Researcher: The target is a type II toxin-antitoxin system RelE/ParE family toxin from Coriobacteriia. The site spans an N-terminal strand and neighbouring helices, and the binder is a nanobody, with both chains numbered sequentially.

Target: MRSVEFRPRAAVDIEGIVVYLAYALKMPQAARRTAEELYAAIDRIADNPFSGRVLSDDGLGREYRRILVKRYWVYYSFTDEALAVWRVFHTTQNHDVYGFELLGE

Starting binder: QVQLVESGGGVVQPGRSLRLSCAASGFIFFIALMGWYRQAPGKQRELVAYIYGFGHDKRYADSVKGRFTISRDNSKNTMYLQMNSLKPEDTAVYYCARLNLRTRKADYWGQGTQVTVSS

In silico complex, binder last:
């Protein structure tokens, strides 16, 4: 069973989602449920990481994938031992993130 | 404001177990990166373990792997450290901490709880 690792930016992404739901929209129970659903889905991805769509590599030889979890894209890579979560974006957000985050994280 | 309160420290014999608790308030606990640090007399404070989310991202110092288990109960805003097979070298003040998500360095600390392992 693969361990799950959250890159710092992915953890910040999830915090942003939770803070927005809990405080801007005043929906703290929805914020908690959304986080729980994201984490549970990521655990399932760790068990079957080939289920996500392959993205172009970043020129560093690393294969990245994404999968849709409700309204959020989860961007990840994996080895036999671990799943690394790189970003979590709402489906309406800009998808040109690869150059900035994959190179800098 | 952030408040972290440790409990569960004490004096025990080698080979025995203790469970530390950290009650947290003043922030959204279930998305926080939480950790245990310890400081032995005359030594630098060191990371023992950290835990993120609902328990699926954990890390341990090599000196405690296989003996210590970090966990959290997000419904109670509480983090735990189960310390089994305790050794005299585990004697230290143990601190609950919240780690900055981006830097992974502790930015808030509790008051600490003493753990003493002696025969």
């Amino acid at each position: 069973m693969r361990s799950v690792e959250f890159r710092p930016r992915a953890a910040v992404d999830i915090e942003g989602i939770v803070v927005y739901l809990a405080y801007a929209l005043k929906m703290p129970q929805a914020a908690r449920r959304t986080a729980e659903e994201l984490y549970a889905a990521i655990d399932r991805i760790a068990d079957n990481p080939f289920s996500g769509r392959v993205l172009s590599d970043d020129g560093l030889g690393r294969e990245y994938r994404r999968i849709l979890v409700k309204r959020y894209w989860v961007y990840y890579s994996f080895t036999d031992e671990a799943l690394a979560v790189w970003r979590v974006f709402h489906t309406t957000q800009n998808h040109d993130v690869y150059g900035f985050e994959l190179l800098g994280e | 404001q952030v408040q972290l309160v440790e409990s569960g420290g004490g004096v025990v014999q080698p080979g025995r177990s203790l469970r530390l608790s950290c009650a947290a308030s003043g922030f959204i606990f279930f998305i926080a990166l939480m950790g245990w640090y310890r400081q032995a007399p005359g030594k630098q404070r060191e990371l023992v373990a950290y835990i993120y989310g609902f328990g699926h991202d954990k890390r341990y110092a090599d000196s405690v792997k296989g003996r210590f288990t970090i966990s959290r109960d997000n419904s109670k805003n509480t983090m735990y450290l189960q310390m089994n097979s305790l050794k005299p070298e585990d004697t230290a003040v143990y601190y609950c901490a919240r780690l900055n998500l981006r830097t992974r360095k502790a930015d808030y600390w509790g008051q600490g709880t003493q753990v003493t392992v002696s025969s």

Modeller: The structures and binding effects are all model predictions, so experiments could show something different.

Researcher: With the start as our baseline, does F30L+H56Y+L101I gain or lose affinity?

Modeller: It loses a great deal of predicted affinity. In CDR1, F30 rests on target V18, R32 and A35; in CDR2, H56 meets target F6 and Y39; in CDR3, L101 touches target A11 and E15. The mutant reshapes all three patches and has no reliable pose, so the cause is unresolved.

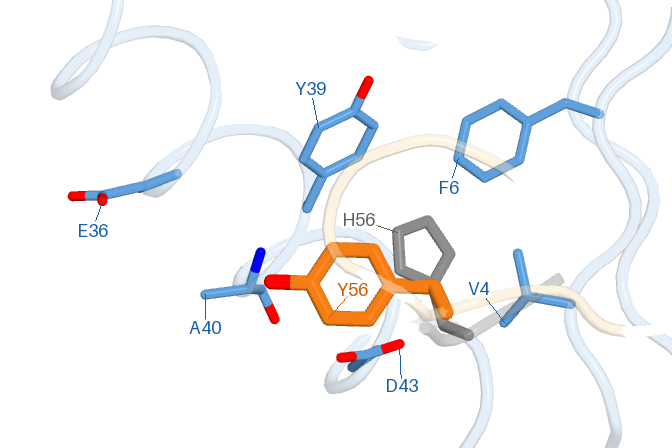
H56Y laid onto the baseline pose near target F6 and Y39, with the old side chain gray, the new one orange and target residues blue. The close-ups each come from a single predicted structure, whose polar contacts are dashed; the text counts only contacts that most of the models share.

Researcher: What's the binding verdict on F54Y?

Modeller: Favorable: stronger predicted binding. In CDR2, F54 lies against target E36 and Y39. Tyrosine keeps Y39, reaches target V4, F6, I42 and D43, and hydrogen-bonds to D43, so its hydroxyl may help anchor the ring. Binder R102 also picks up target V12. This becomes the baseline.

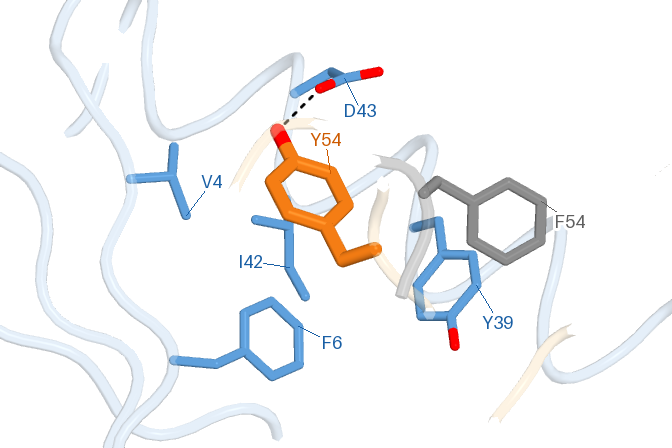
F54Y near target V4, F6, Y39, I42 and D43, with the old binder laid onto the new pose.

Researcher: Is H56R+D57N+K105E a help, a hindrance, or neither?

Modeller: Neither, really, in the predictions. Binder H56 only grazes target V4 and D43, whereas arginine reaches target M1 and R2 and forms a salt bridge with D43. Position 57 loses its hydrogen bond to the target F6 backbone, perhaps offsetting that. Binder 105 makes no lasting contact either way. The baseline stays.

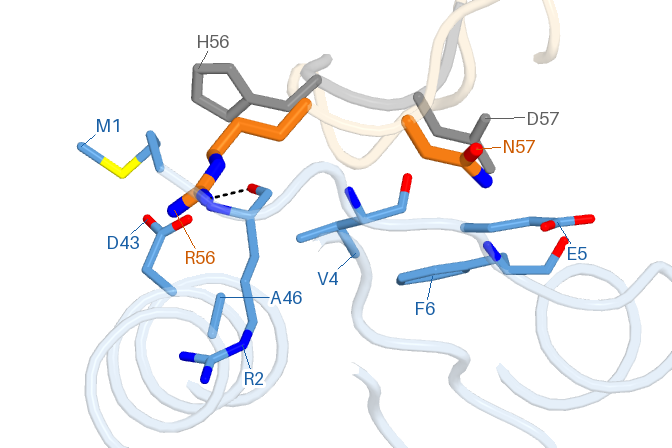
H56R+D57N near target M1, R2, E5, F6 and D43.

Researcher: How's binding affected by G53A+R59E?

Modeller: Positively, as modelled. G53 hardly reaches target Y39, and alanine's methyl settles against it. Also in CDR2, R59E gives up a salt bridge with target E5, while H56 gains target F6. Snugger packing may outweigh the lost bridge, though neither mutation is isolated. Both carry forward.

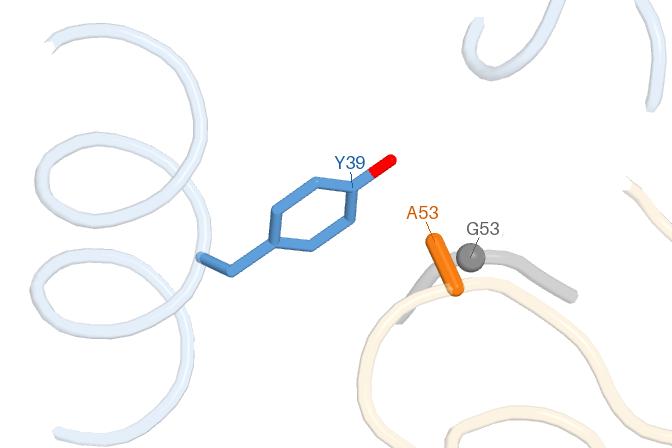
G53A beside target Y39.

Researcher: Could F30Y+Y54R+D57N cost the binder some grip?

Modeller: No, the predicted grip tightens. Y30 keeps the ring's contacts and adds a hydrogen bond to the target R32 backbone. Y54 sits on target E36 and Y39 in this baseline; arginine pairs with E36's charge, bonds to its backbone and lies along target Y39 and A40. N57 retains the bond to target F6. Binder I31 and framework N74 gain target Y39 and R32, respectively. The added polar links plausibly contribute, and all three mutations join the baseline.

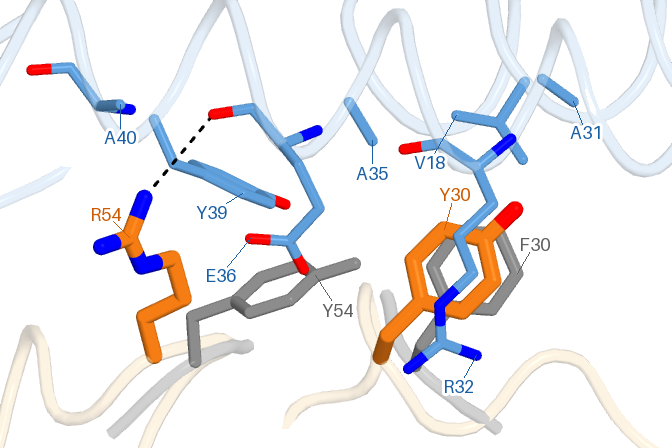
F30Y+Y54R near target V18, R32, E36 and Y39.

Researcher: Could Y52N give a tighter hold?

Modeller: No, a far looser predicted hold. In CDR2, Y52 nestles among target F6, A11 and Y39 and hydrogen-bonds to Y39. Asparagine makes no stable contact, probably lacking the bulk to span them. Binder I31 and A53 lose target Y39 too.

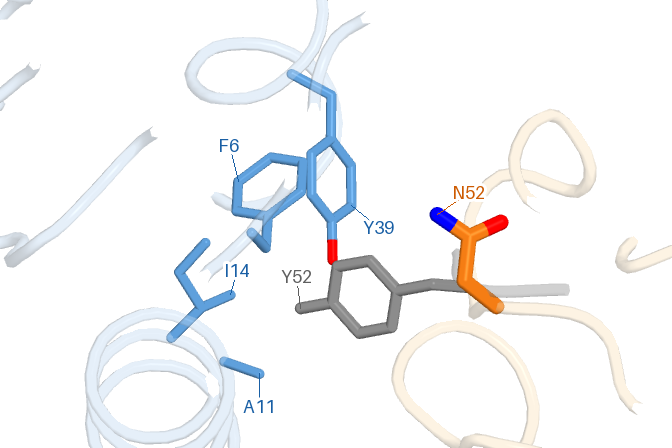
Y52N near target F6, A11, I14 and Y39.

Researcher: Does I28T+R102P gain or lose affinity?

Modeller: Computed affinity falls steeply. Threonine offers less hydrophobic surface where CDR1's I28 covers target V18 and Y23. Proline removes a like charge near target R9 but may distort CDR3. Without a trustworthy pose, both explanations are conjecture.

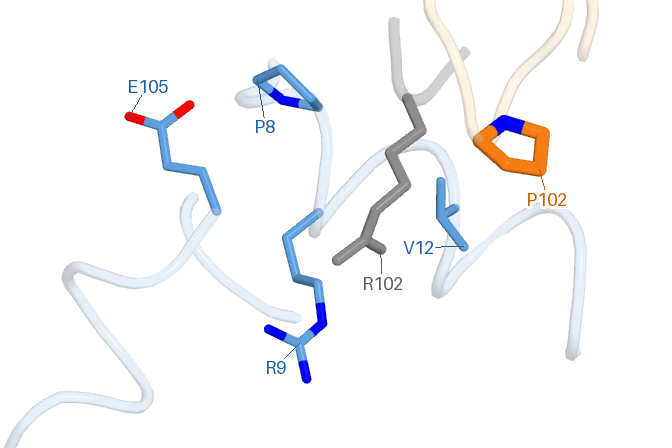
R102P laid onto the baseline pose near target P8, R9 and V12.

Researcher: What's the verdict on I31H+A53M+R102Y?

Modeller: Unfavorable: much weaker predicted binding. I31 touches target E15, V18 and Y39, A53 also meets Y39, and R102 neighbours target R9. Polar histidine or bulkier methionine might fit poorly around Y39, but the mutant cannot be placed confidently enough to tell.

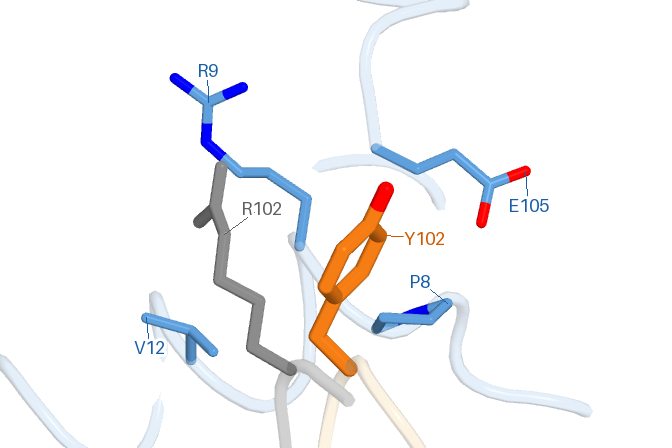
R102Y laid onto the baseline pose near target P8, R9 and V12.

Researcher: Does Y52L+R54D+R104G help, hinder, or neither?

Modeller: It is a major predicted hindrance, with no dependable pose. Leucine lacks Y52's ring and hydroxyl, aspartate would face acidic target E36, and glycine removes the CDR3 side chain at a position that meets target P8 and bonds to the F6 backbone. Any of these could matter.

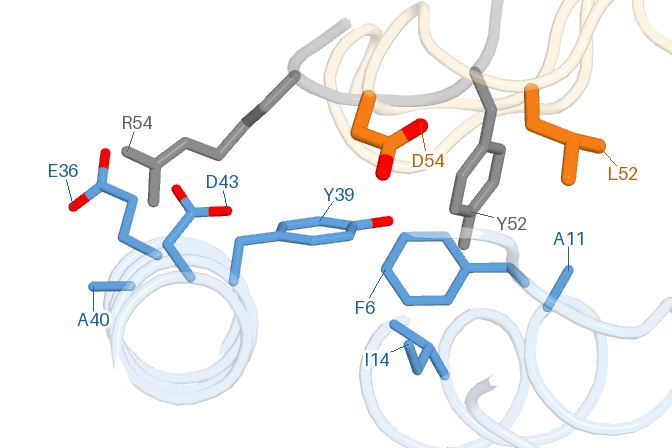
Y52L+R54D near target F6, A11, E36 and Y39.

Researcher: How's binding affected by R102A?

Modeller: Very negatively, in the model. Alanine removes the like charge beside target R9 and touches target P8, and binder H56 gains packing against target D43. Yet binder Y52 loses target A11 and Y39. R102's own contacts don't explain this; it may support the binding geometry indirectly.

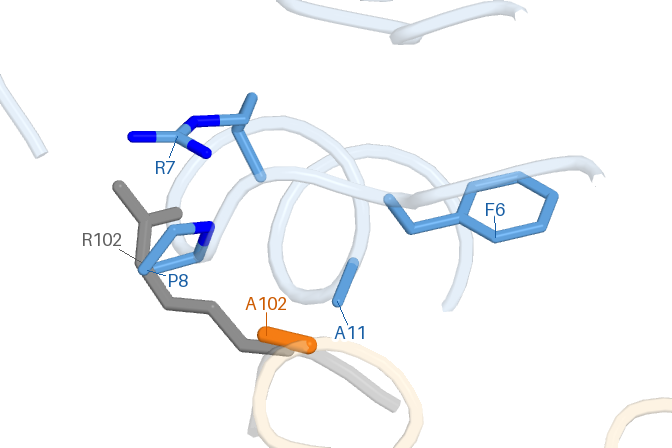
R102A near target R7, P8 and A11, with the old binder laid onto the new pose.

Researcher: Could Y52M+R54N+N57D cost some grip?

Modeller: Yes, the modelled grip loosens greatly. M52 retains only target F6, N54 only target Y39, and D57 moves its hydrogen bond from the target's F6 backbone to that of V4. Losing the aromatic ring and the salt bridge with target E36 probably weakens CDR2's attachment to the helix.

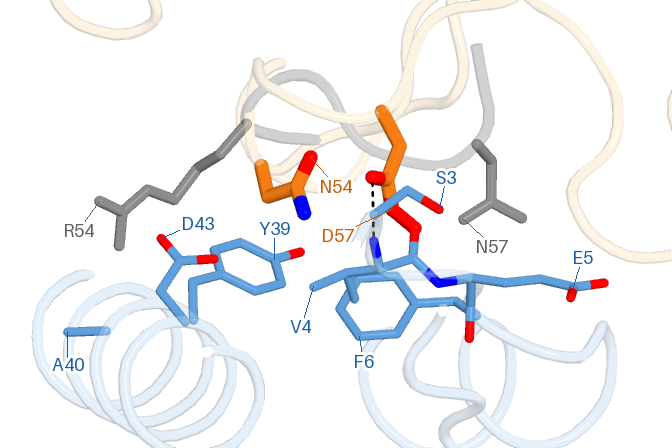
R54N+N57D near target V4, E5, F6 and Y39.

Researcher: Could Y52M+H56R tighten the hold?

Modeller: No, a much looser hold is expected. H56 touches target V4, F6 and Y39 and bonds to D43. Arginine leaves both aromatics and forms salt bridges with target D43 and D47, while M52 again keeps only F6. The new charge pairs apparently cannot replace the lost packing.

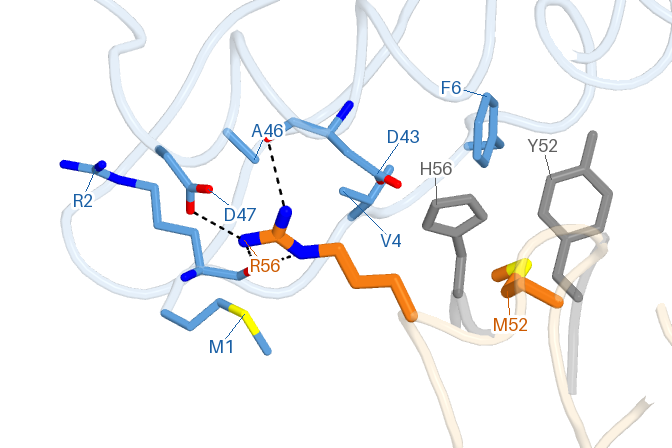
Y52M+H56R near target F6, D43 and D47, with the old binder laid onto the new pose.

Researcher: Does N57R gain or lose affinity?

Modeller: Predicted affinity drops sharply. N57 lies along target E5 and F6, bonding to the F6 backbone. Arginine instead reaches target M1 and R2 and pairs with target D43 and D47. The pose shifts, and binder Y52 loses target F6, A11 and its bond to Y39, suggesting that arginine draws CDR2 out of position.

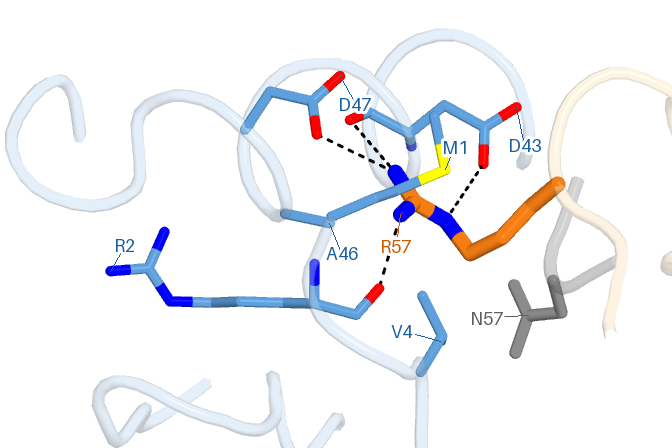
N57R near target M1, R2, D43 and D47, with the old binder laid onto the new pose.

Researcher: What's the verdict on N57Y+L101K?

Modeller: Unfavorable: far weaker computed binding. Tyrosine may crowd the target strand where N57 sits. Lysine puts a charge where L101 covers target A11, V12 and E15, perhaps unsuited to the two nonpolar residues despite the nearby acid. No credible pose emerges to separate these ideas.

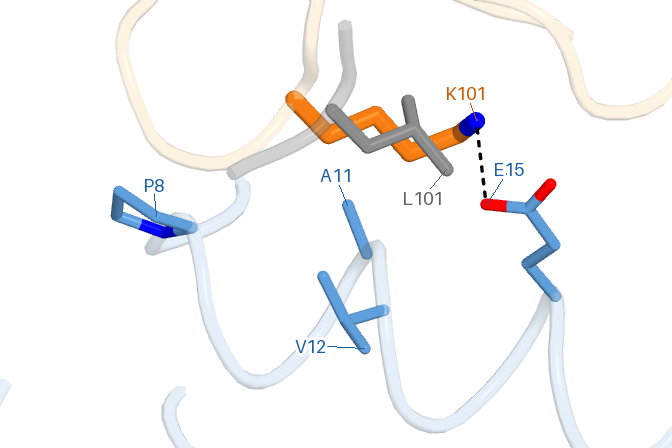
L101K near target P8, A11, V12 and E15.

Researcher: Is Y52A a help, a hindrance, or neither?

Modeller: A large predicted hindrance. Alanine keeps none of tyrosine's contacts with target F6, A11 and Y39. Binder I31 also loses Y39, and binder R54 loses target A40 and its bond to the E36 backbone. As with Y52N, the ring seems to steady its neighbours.

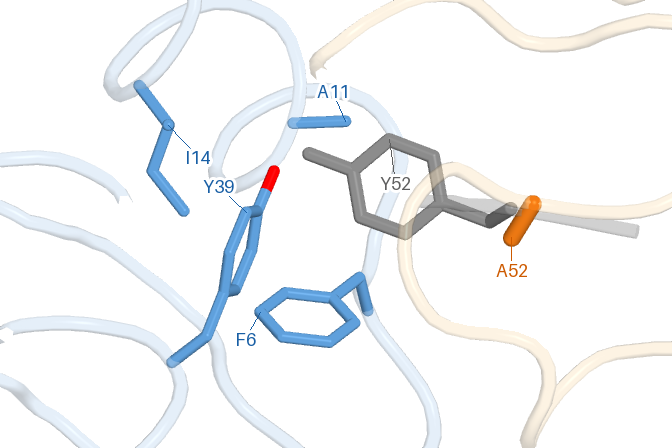
Y52A near target F6, A11, I14 and Y39.

Researcher: Could Y30F+I31V+R54D cost some grip?

Modeller: Yes, the predicted grip loosens severely. The mutant removes Y30's hydroxyl near target R32, shortens I31 against target V18 and Y39, and offers target E36 a like charge. Repulsion is plausible, but the pose is uncertain and no mutation is isolated.

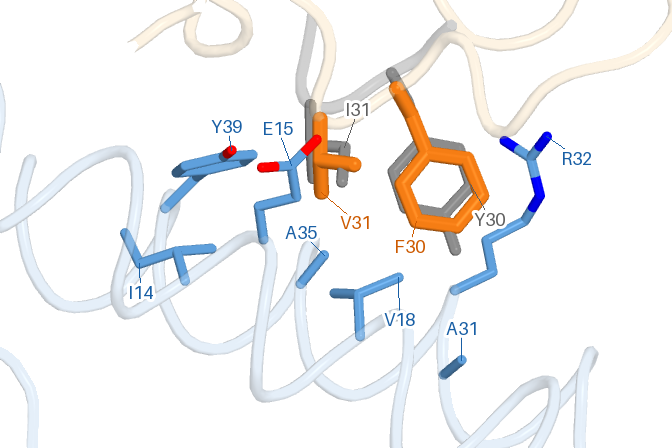
Y30F+I31V near target E15, V18, R32 and Y39.

Researcher: Could R102W+R104L give a tighter hold?

Modeller: No, the computed hold is far looser. R102 sits near target R9, while R104 engages target P8 and the F6 backbone. Leucine's side chain cannot hydrogen-bond, and tryptophan may crowd the loop, though no reliable pose supports either account.

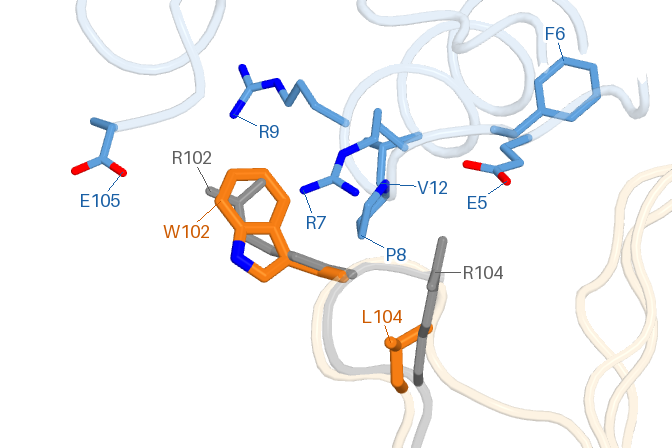
R102W+R104L near target F6, P8, R9 and V12.

Researcher: Which design ranks highest overall?

Modeller: The one carrying F30Y+G53A+F54R+D57N+R59E relative to the start. Its predicted binding is far better than the start's, and its interface is confidently modelled.

Sequence: QVQLVESGGGVVQPGRSLRLSCAASGFIFYIALMGWYRQAPGKQRELVAYIYARGHNKEYADSVKGRFTISRDNSKNTMYLQMNSLKPEDTAVYYCARLNLRTRKADYWGQGTQVTVSS

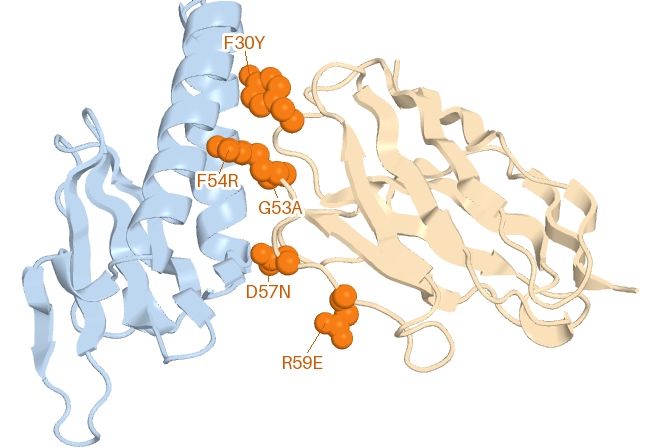
The whole final complex, with the target pale blue, the binder pale orange and side chains differing from the start as orange spheres.

Researcher: What does this target want from a binder?

Modeller: The predictions favor a CDR2 fitted around target F6 and Y39: tyrosine at 52, a small methyl at 53, histidine at 56, and compact asparagine at 57 bonding to the target strand. Tyrosine beats phenylalanine at 54, and the best design puts arginine there, opposite target E36.

They also favor hydrophobic binder I28, I31 and L101 along the target helix from A11 to Y23, binder Y30 bonding to target R32, and arginine at binder 102 and 104. Single mutations support keeping Y52, N57 and R102; most other preferences rest on combinations.

The predictions argue against shrinking binder 52, putting an acid at 54, or trading the packing around target F6 and Y39 for salt bridges with D43 and D47. They also caution against removing binder R102 just because its charge looks misplaced.